# Reading a nanobody interface, mutation by mutation

The target, a cysteine-rich CPCC domain-containing protein from Streptomyces: MNKDPEYVCRICGFDFEDVATWECGFPQYVICICCGMESGLEDTDLEKVRNYRAEWVANGALWASPRHQPENWDVLAQMANISAGWR

The starting nanobody: QVQLVESGGGSVQAGGSLRLSCAASGRTDDSYVMAWFRQAPGKERENVAVILFFNDSTYYAESVKGRFTISRDNAKNTVYLQMNSLKPEDTAVYYCAAVDLRSLGSGYPDNYQYWGQGTQVTVSS

The site is largely helical, covering the target's R50 to N59 and V75 to A80, with loop residues such as G60, A61, Q69 and R87 alongside. Numbering runs sequentially along each chain, without an antibody scheme. Every structure and outcome here is computed, and none comes from an assay.

At the start, the binder's S31 and V33, in CDR1, touch target L76 and V57 respectively, while CDR2 and CDR3 supply the other main contacts. Mutations are always in the binder, and each design is compared with the parent, the best design so far.

## Y112->W

Is binding to the target preserved in the Y112->W variant? Yes, it is predicted to be essentially preserved. This CDR3 tyrosine only grazes target A58, and the larger tryptophan does the same, while binder Y59 loses its contact with that alanine. The parent stays.

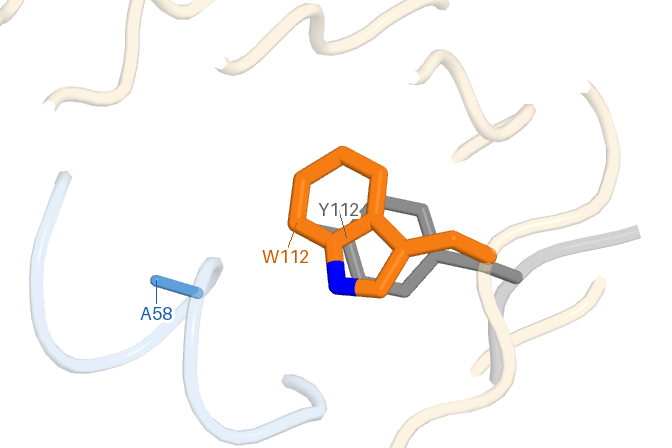
Y112->W beside target A58, with the old side chain gray, the new one orange and target residues blue. Each close-up shows one of several predicted models, with close polar atoms joined by dashes; only those that persist from model to model count as bonds in the text.

## Y59->I

True or false: Y59->I would boost affinity. False; predicted affinity goes down. In CDR2, Y59 lies against target A54, E55 and A58. With isoleucine, the binder can no longer be placed reliably, so its new contacts are unknown. A branched side chain may cover this helix face less well than a flat ring.

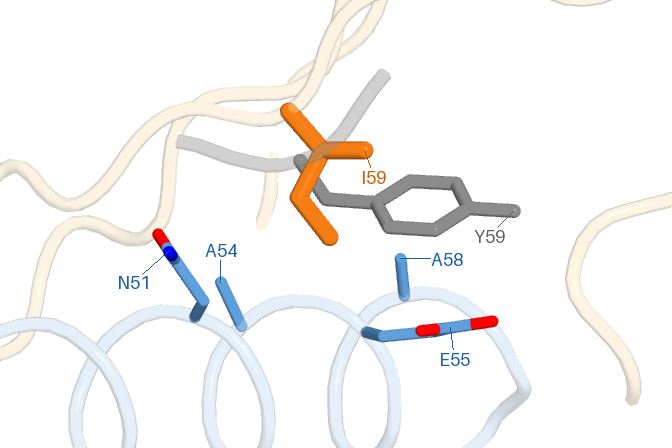
Y59->I with target N51, A54, E55 and A58.

## F54->Y and G105->S

Do F54->Y and G105->S together weaken binding? Yes, in the prediction they do. The parent's F54, in CDR2, rests on target M79 and R87, and its G105, in CDR3, makes a backbone hydrogen bond to target Q69. Each mutation adds a hydroxyl that needs room and a partner, but the pose is uncertain and neither can be singled out.

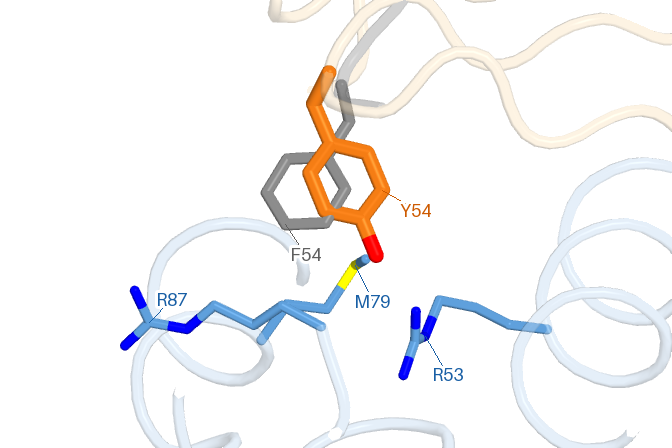
F54->Y laid onto the parent's pose, with target R53, M79 and R87.

## Y59->H

Does binding survive Y59->H? Yes, computed binding is essentially unchanged. Histidine keeps the tyrosine's contacts with target A54, E55 and A58. Set beside isoleucine, this suggests that a flat ring matters more than greasiness here. With no gain, the parent stays.

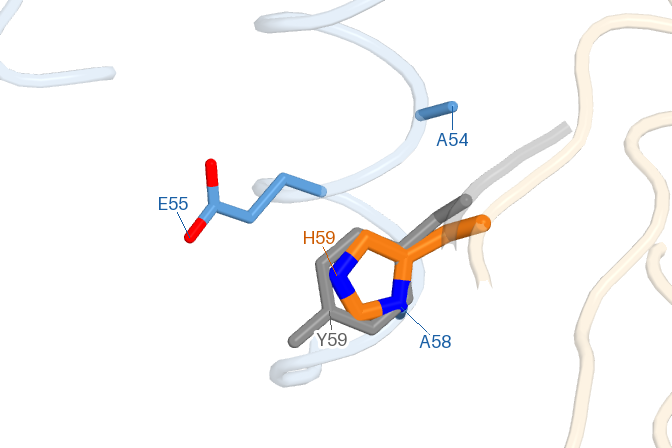
Y59->H against target A54, E55 and A58.

## G107->R and N111->G

True or false: G107->R with N111->G would raise affinity. False; modelled affinity falls, and no dependable pose emerges. In the parent's CDR3, G107 has no lasting target contact and N111 only brushes target N59 and G60. Those contacts explain little, though removing one glycine and adding another could alter the loop's shape.

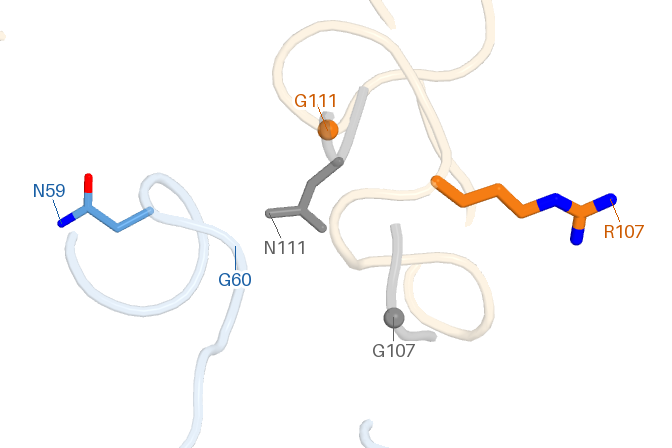
G107->R and N111->G near target N59 and G60.

## L52->G and S57->N

Do L52->G and S57->N weaken binding? Yes, weaker binding is predicted, with the binder's position left in doubt. In CDR2, L52 sits against target A54 and V57, while binder S57 skims target R50 and A54. Glycine removes a hydrophobic side chain from a hydrophobic patch, a plausible cost, although the asparagine may contribute.

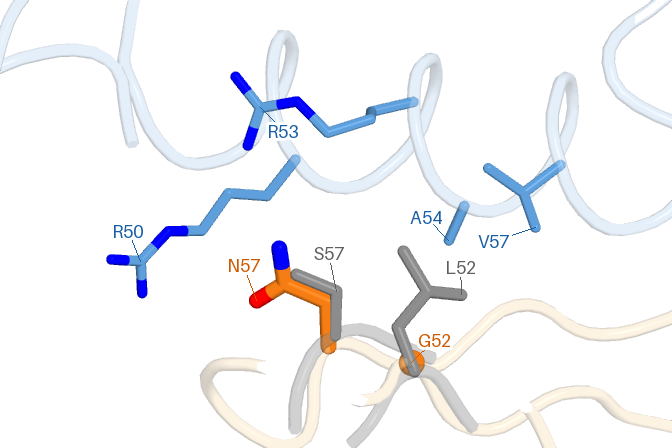
L52->G and S57->N laid onto the parent's pose, with target R50, R53, A54 and V57.

## L101->W and G105->Y

Is binding preserved with L101->W and G105->Y? No, it is expected to be reduced. The parent's L101 meets target V57, and its G105 brings the backbone up to target Q69. Two large rings could crowd this part of CDR3, but the model settles on no trustworthy arrangement to show it.

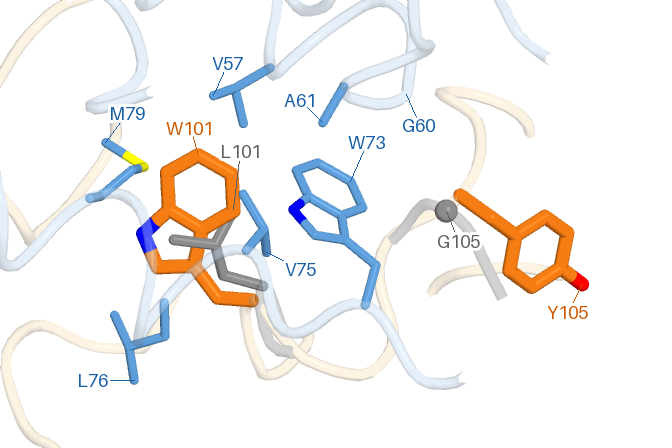
L101->W and G105->Y with target V57, G60, A61, W73, V75, L76 and M79.

## T58->V

True or false: T58->V would boost affinity. False; predicted affinity stays level. This CDR2 threonine lightly touches target N51 and A54, and valine just reaches A54. Trading a hydroxyl for a methyl seems to matter little at the rim, and the mutation is not kept.

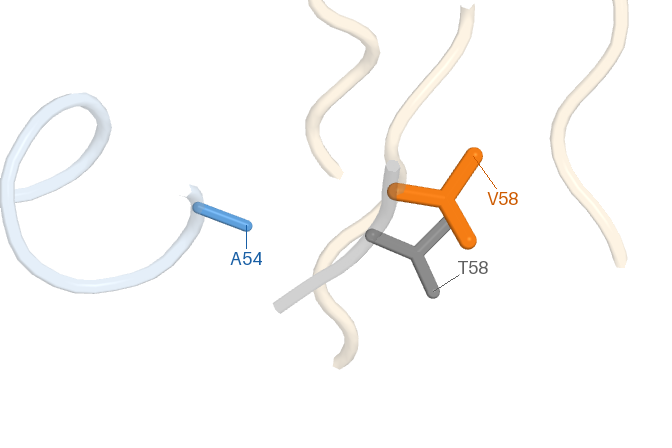
T58->V near target A54.

## L101->F and L104->Y

Do L101->F and L104->Y weaken binding? Yes, the prediction says so, and it offers no reliable pose. In the parent, L101 touches target V57, and L104 lies over target G60 and A61. Rigid rings may fit these surfaces less well than leucines, though the pair cannot tell us which position objects.

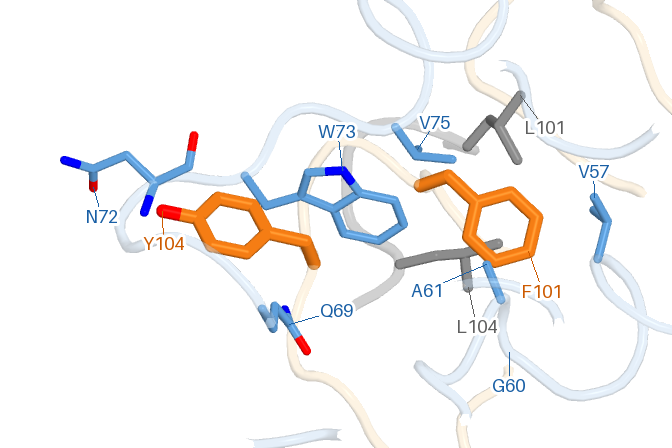
L101->F and L104->Y with target V57, G60, A61, Q69, N72, W73 and V75.

## L52->M

Is binding preserved in the L52->M variant? No, computed binding is reduced, and the placement becomes uncertain. Methionine is hydrophobic too, but longer, unbranched and more flexible. Since this mutation comes alone, we can infer that the patch at target A54 and V57 suits leucine's particular shape.

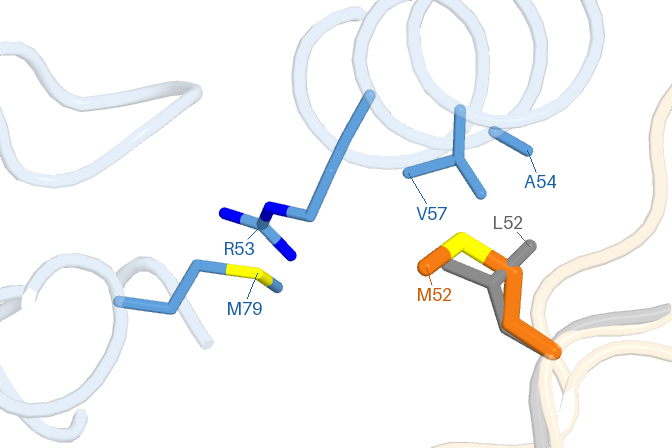
L52->M laid onto the parent's pose, with target R53, A54, V57 and M79.

## Y59->R

True or false: Y59->R would improve affinity. False; predicted affinity drops. Arginine could in principle pair with target E55, but no credible pose supports that. It gives up the ring over target A54 and A58 and brings positive charge toward a helix carrying R50 and R53. Only the aromatic residues have held up here.

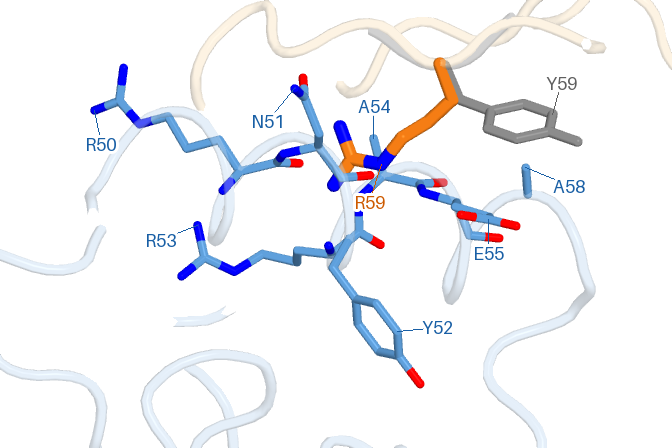
Y59->R laid onto the parent's pose, with target R50 through E55 and A58.

## L104->W

Does L104->W weaken binding? Yes, in the model it does, leaving the pose unresolved. Target G60 and A61 have almost no side chain, so the leucine presumably lies close to their backbone. Tryptophan may be too bulky for so close an approach.

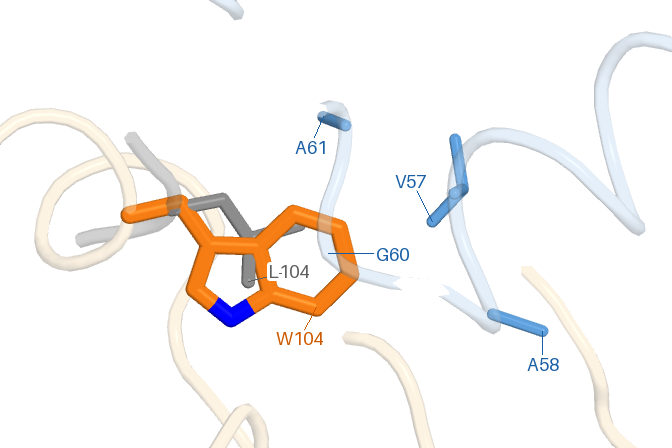
L104->W with target V57, A58, G60 and A61.

## S57->R and G105->L

Is binding preserved with S57->R and G105->L? No, it is predicted to decline, and the new contacts cannot be read. Arginine replaces a small serine beside target R50, risking repulsion, while leucine adds bulk where the binder's backbone bonds to target Q69. Every G105 replacement has fared worse, but always alongside another mutation.

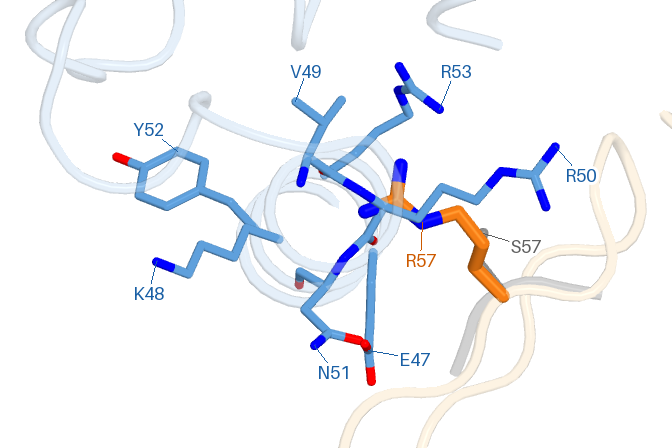
S57->R laid onto the parent's pose, with target E47 through R53.

## L104->F

True or false: L104->F would boost affinity. False; expected affinity goes down, again without a secure pose. Phenylalanine is smaller than tryptophan and lacks tyrosine's hydroxyl, yet it too falls short. The surface at target G60 and A61 seems to prefer leucine to an aromatic ring.

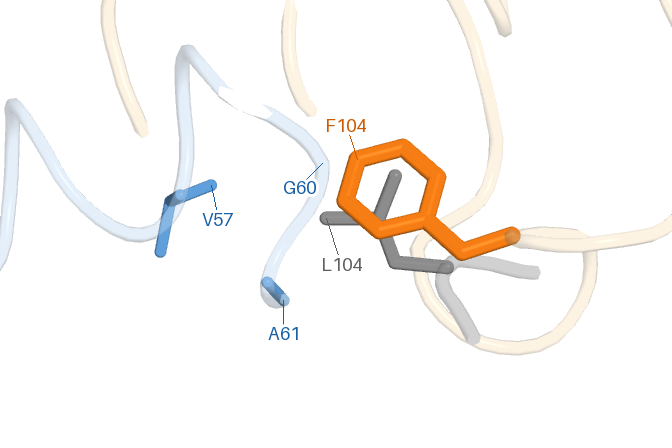
L104->F with target V57, G60 and A61.

## D100->S and N111->P

Do D100->S and N111->P weaken binding? No, they are predicted to strengthen it. Position 100, in CDR3, has no lasting target contact before or after. N111 only brushed target N59 and G60, whereas proline settles against G60. Binder S57 gains contact with target R50, while binder Y59 leaves target A58 and binder L104 leaves target G60.

Proline may stiffen the loop helpfully, and losing the aspartate may reshape it, so the credit stays with the pair. Both enter the new parent.

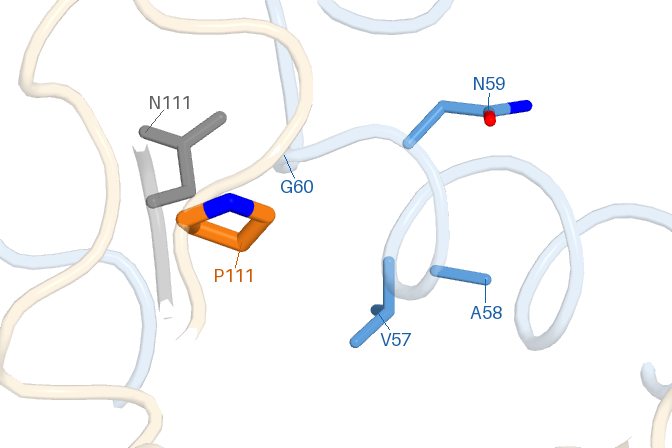
N111->P with target V57, A58, N59 and G60.

## N55->D

Is binding preserved in the N55->D variant? Preserved and greatly improved, by prediction. This CDR2 asparagine hovers at the edge of three target arginines, R50, R53 and R87. Aspartate is nearly the same shape but negatively charged, and it forms a salt bridge with R53, the likely source of the gain.

Binder F54 also reaches target I82 and binder Y59 regains target A58, though P111 slips off target G60. This design becomes the parent.

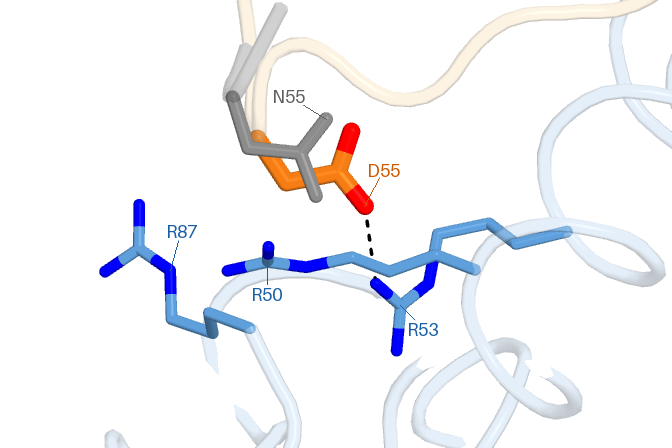
N55->D among target R50, R53 and R87.

## D55->V

True or false: D55->V would boost affinity. False; computed affinity falls steeply. Valine nestles against target R53, M79 and R87 but cannot make the salt bridge. Binder F54 shifts from target R53, I82 and R87 to L76 and A80, and binder D56 gains a backbone hydrogen bond to target R50. These new contacts apparently cannot replace the charge pair, so D55 stays.

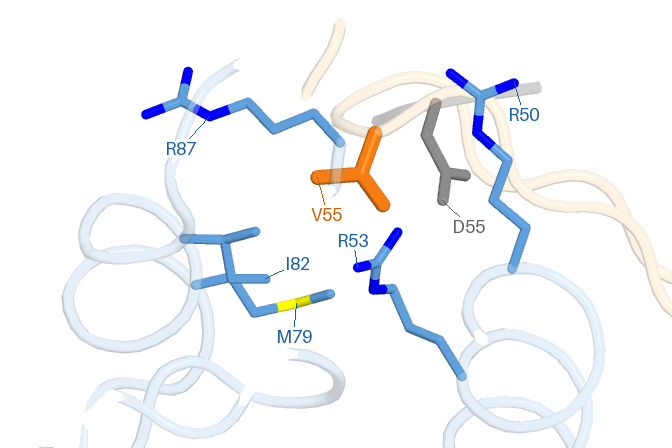
D55->V with target R50, R53, M79, I82 and R87.

## Y112->W, revisited

Does Y112->W weaken binding in a parent carrying D55, S100 and P111? No, it strengthens predicted binding. Here the tyrosine has no persistent target contact, but tryptophan lies against target A58, and neighboring P111 engages target A58 and G60. Binder Y59 gives up A58, and binder F54 loses target R53 and I82.

The same mutation was neutral earlier, so the intervening changes may have positioned CDR3 to use the larger ring. W112 joins the parent.

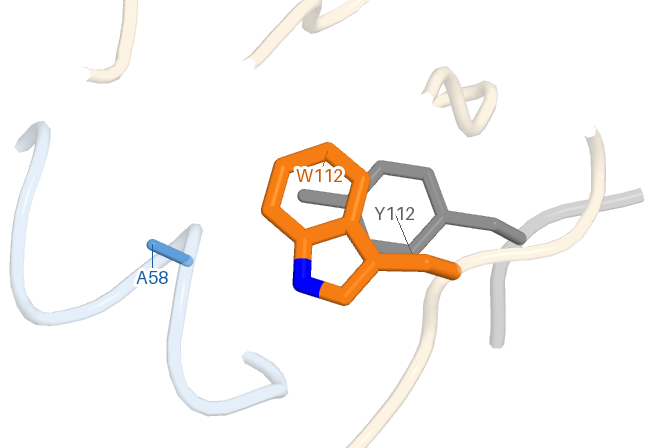
Y112->W beside target A58.

## D55->Q

Is binding preserved in the D55->Q variant? No, the prediction is far weaker. Glutamine keeps the contact with target R87 and hydrogen-bonds to its backbone, but the salt bridge to target R53 disappears. Binder S57 gains a hydrogen bond to R53, while binder S31 and L101 both lose target L76. Asparagine, valine and glutamine all trail aspartate by a wide margin, which points to the negative charge.

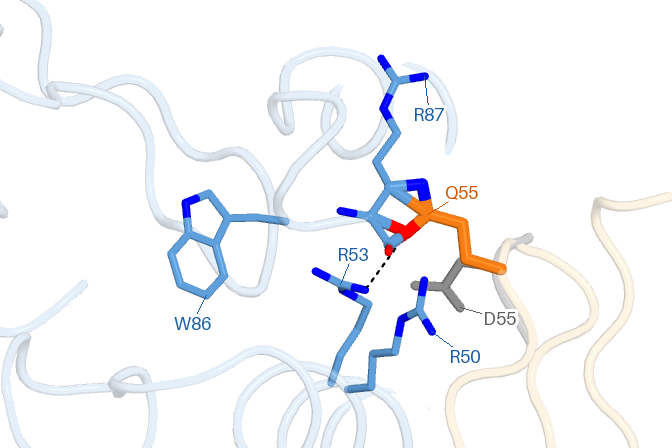
D55->Q with target R50, R53, W86 and R87.

## What this target wants

The best design carries N55->D, D100->S, N111->P and Y112->W. Its modelled interface is confident, and it is predicted to bind far better than the starting nanobody.

Its sequence: QVQLVESGGGSVQAGGSLRLSCAASGRTDDSYVMAWFRQAPGKERENVAVILFFDDSTYYAESVKGRFTISRDNAKNTVYLQMNSLKPEDTAVYYCAAVSLRSLGSGYPDPWQYWGQGTQVTVSS

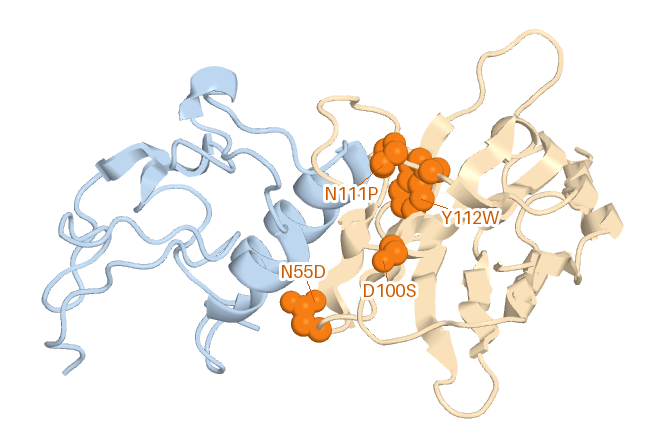
The final complex, with the target pale blue, the binder pale orange and side chains that differ from the start as orange spheres.

The predictions favor, above all, an aspartate at binder position 55, paired with target R53 and touching R87. Around it they favor close hydrophobic packing: binder L52 on target R53, A54 and V57, binder F54 on target L76, M79 and R87, and a flat ring at binder 59 on target A54 and E55. The binder's S31, V33, V50 and R102 also contribute contacts, but their preferences are untested.

In CDR3, the favored design keeps L101 on target V57, L76 and M79, L104 on target A61, and G105 with its backbone bond to target Q69. It adds P111, together with S100, and W112 to cover target A58 and G60, with tryptophan helping only in the later background.

The predictions argue against neutral residues at binder 55, methionine at 52, isoleucine or arginine at 59, and aromatic rings at 104. Enlarging binder 57, 101 or 105 also looks risky, though that evidence comes only from paired mutations.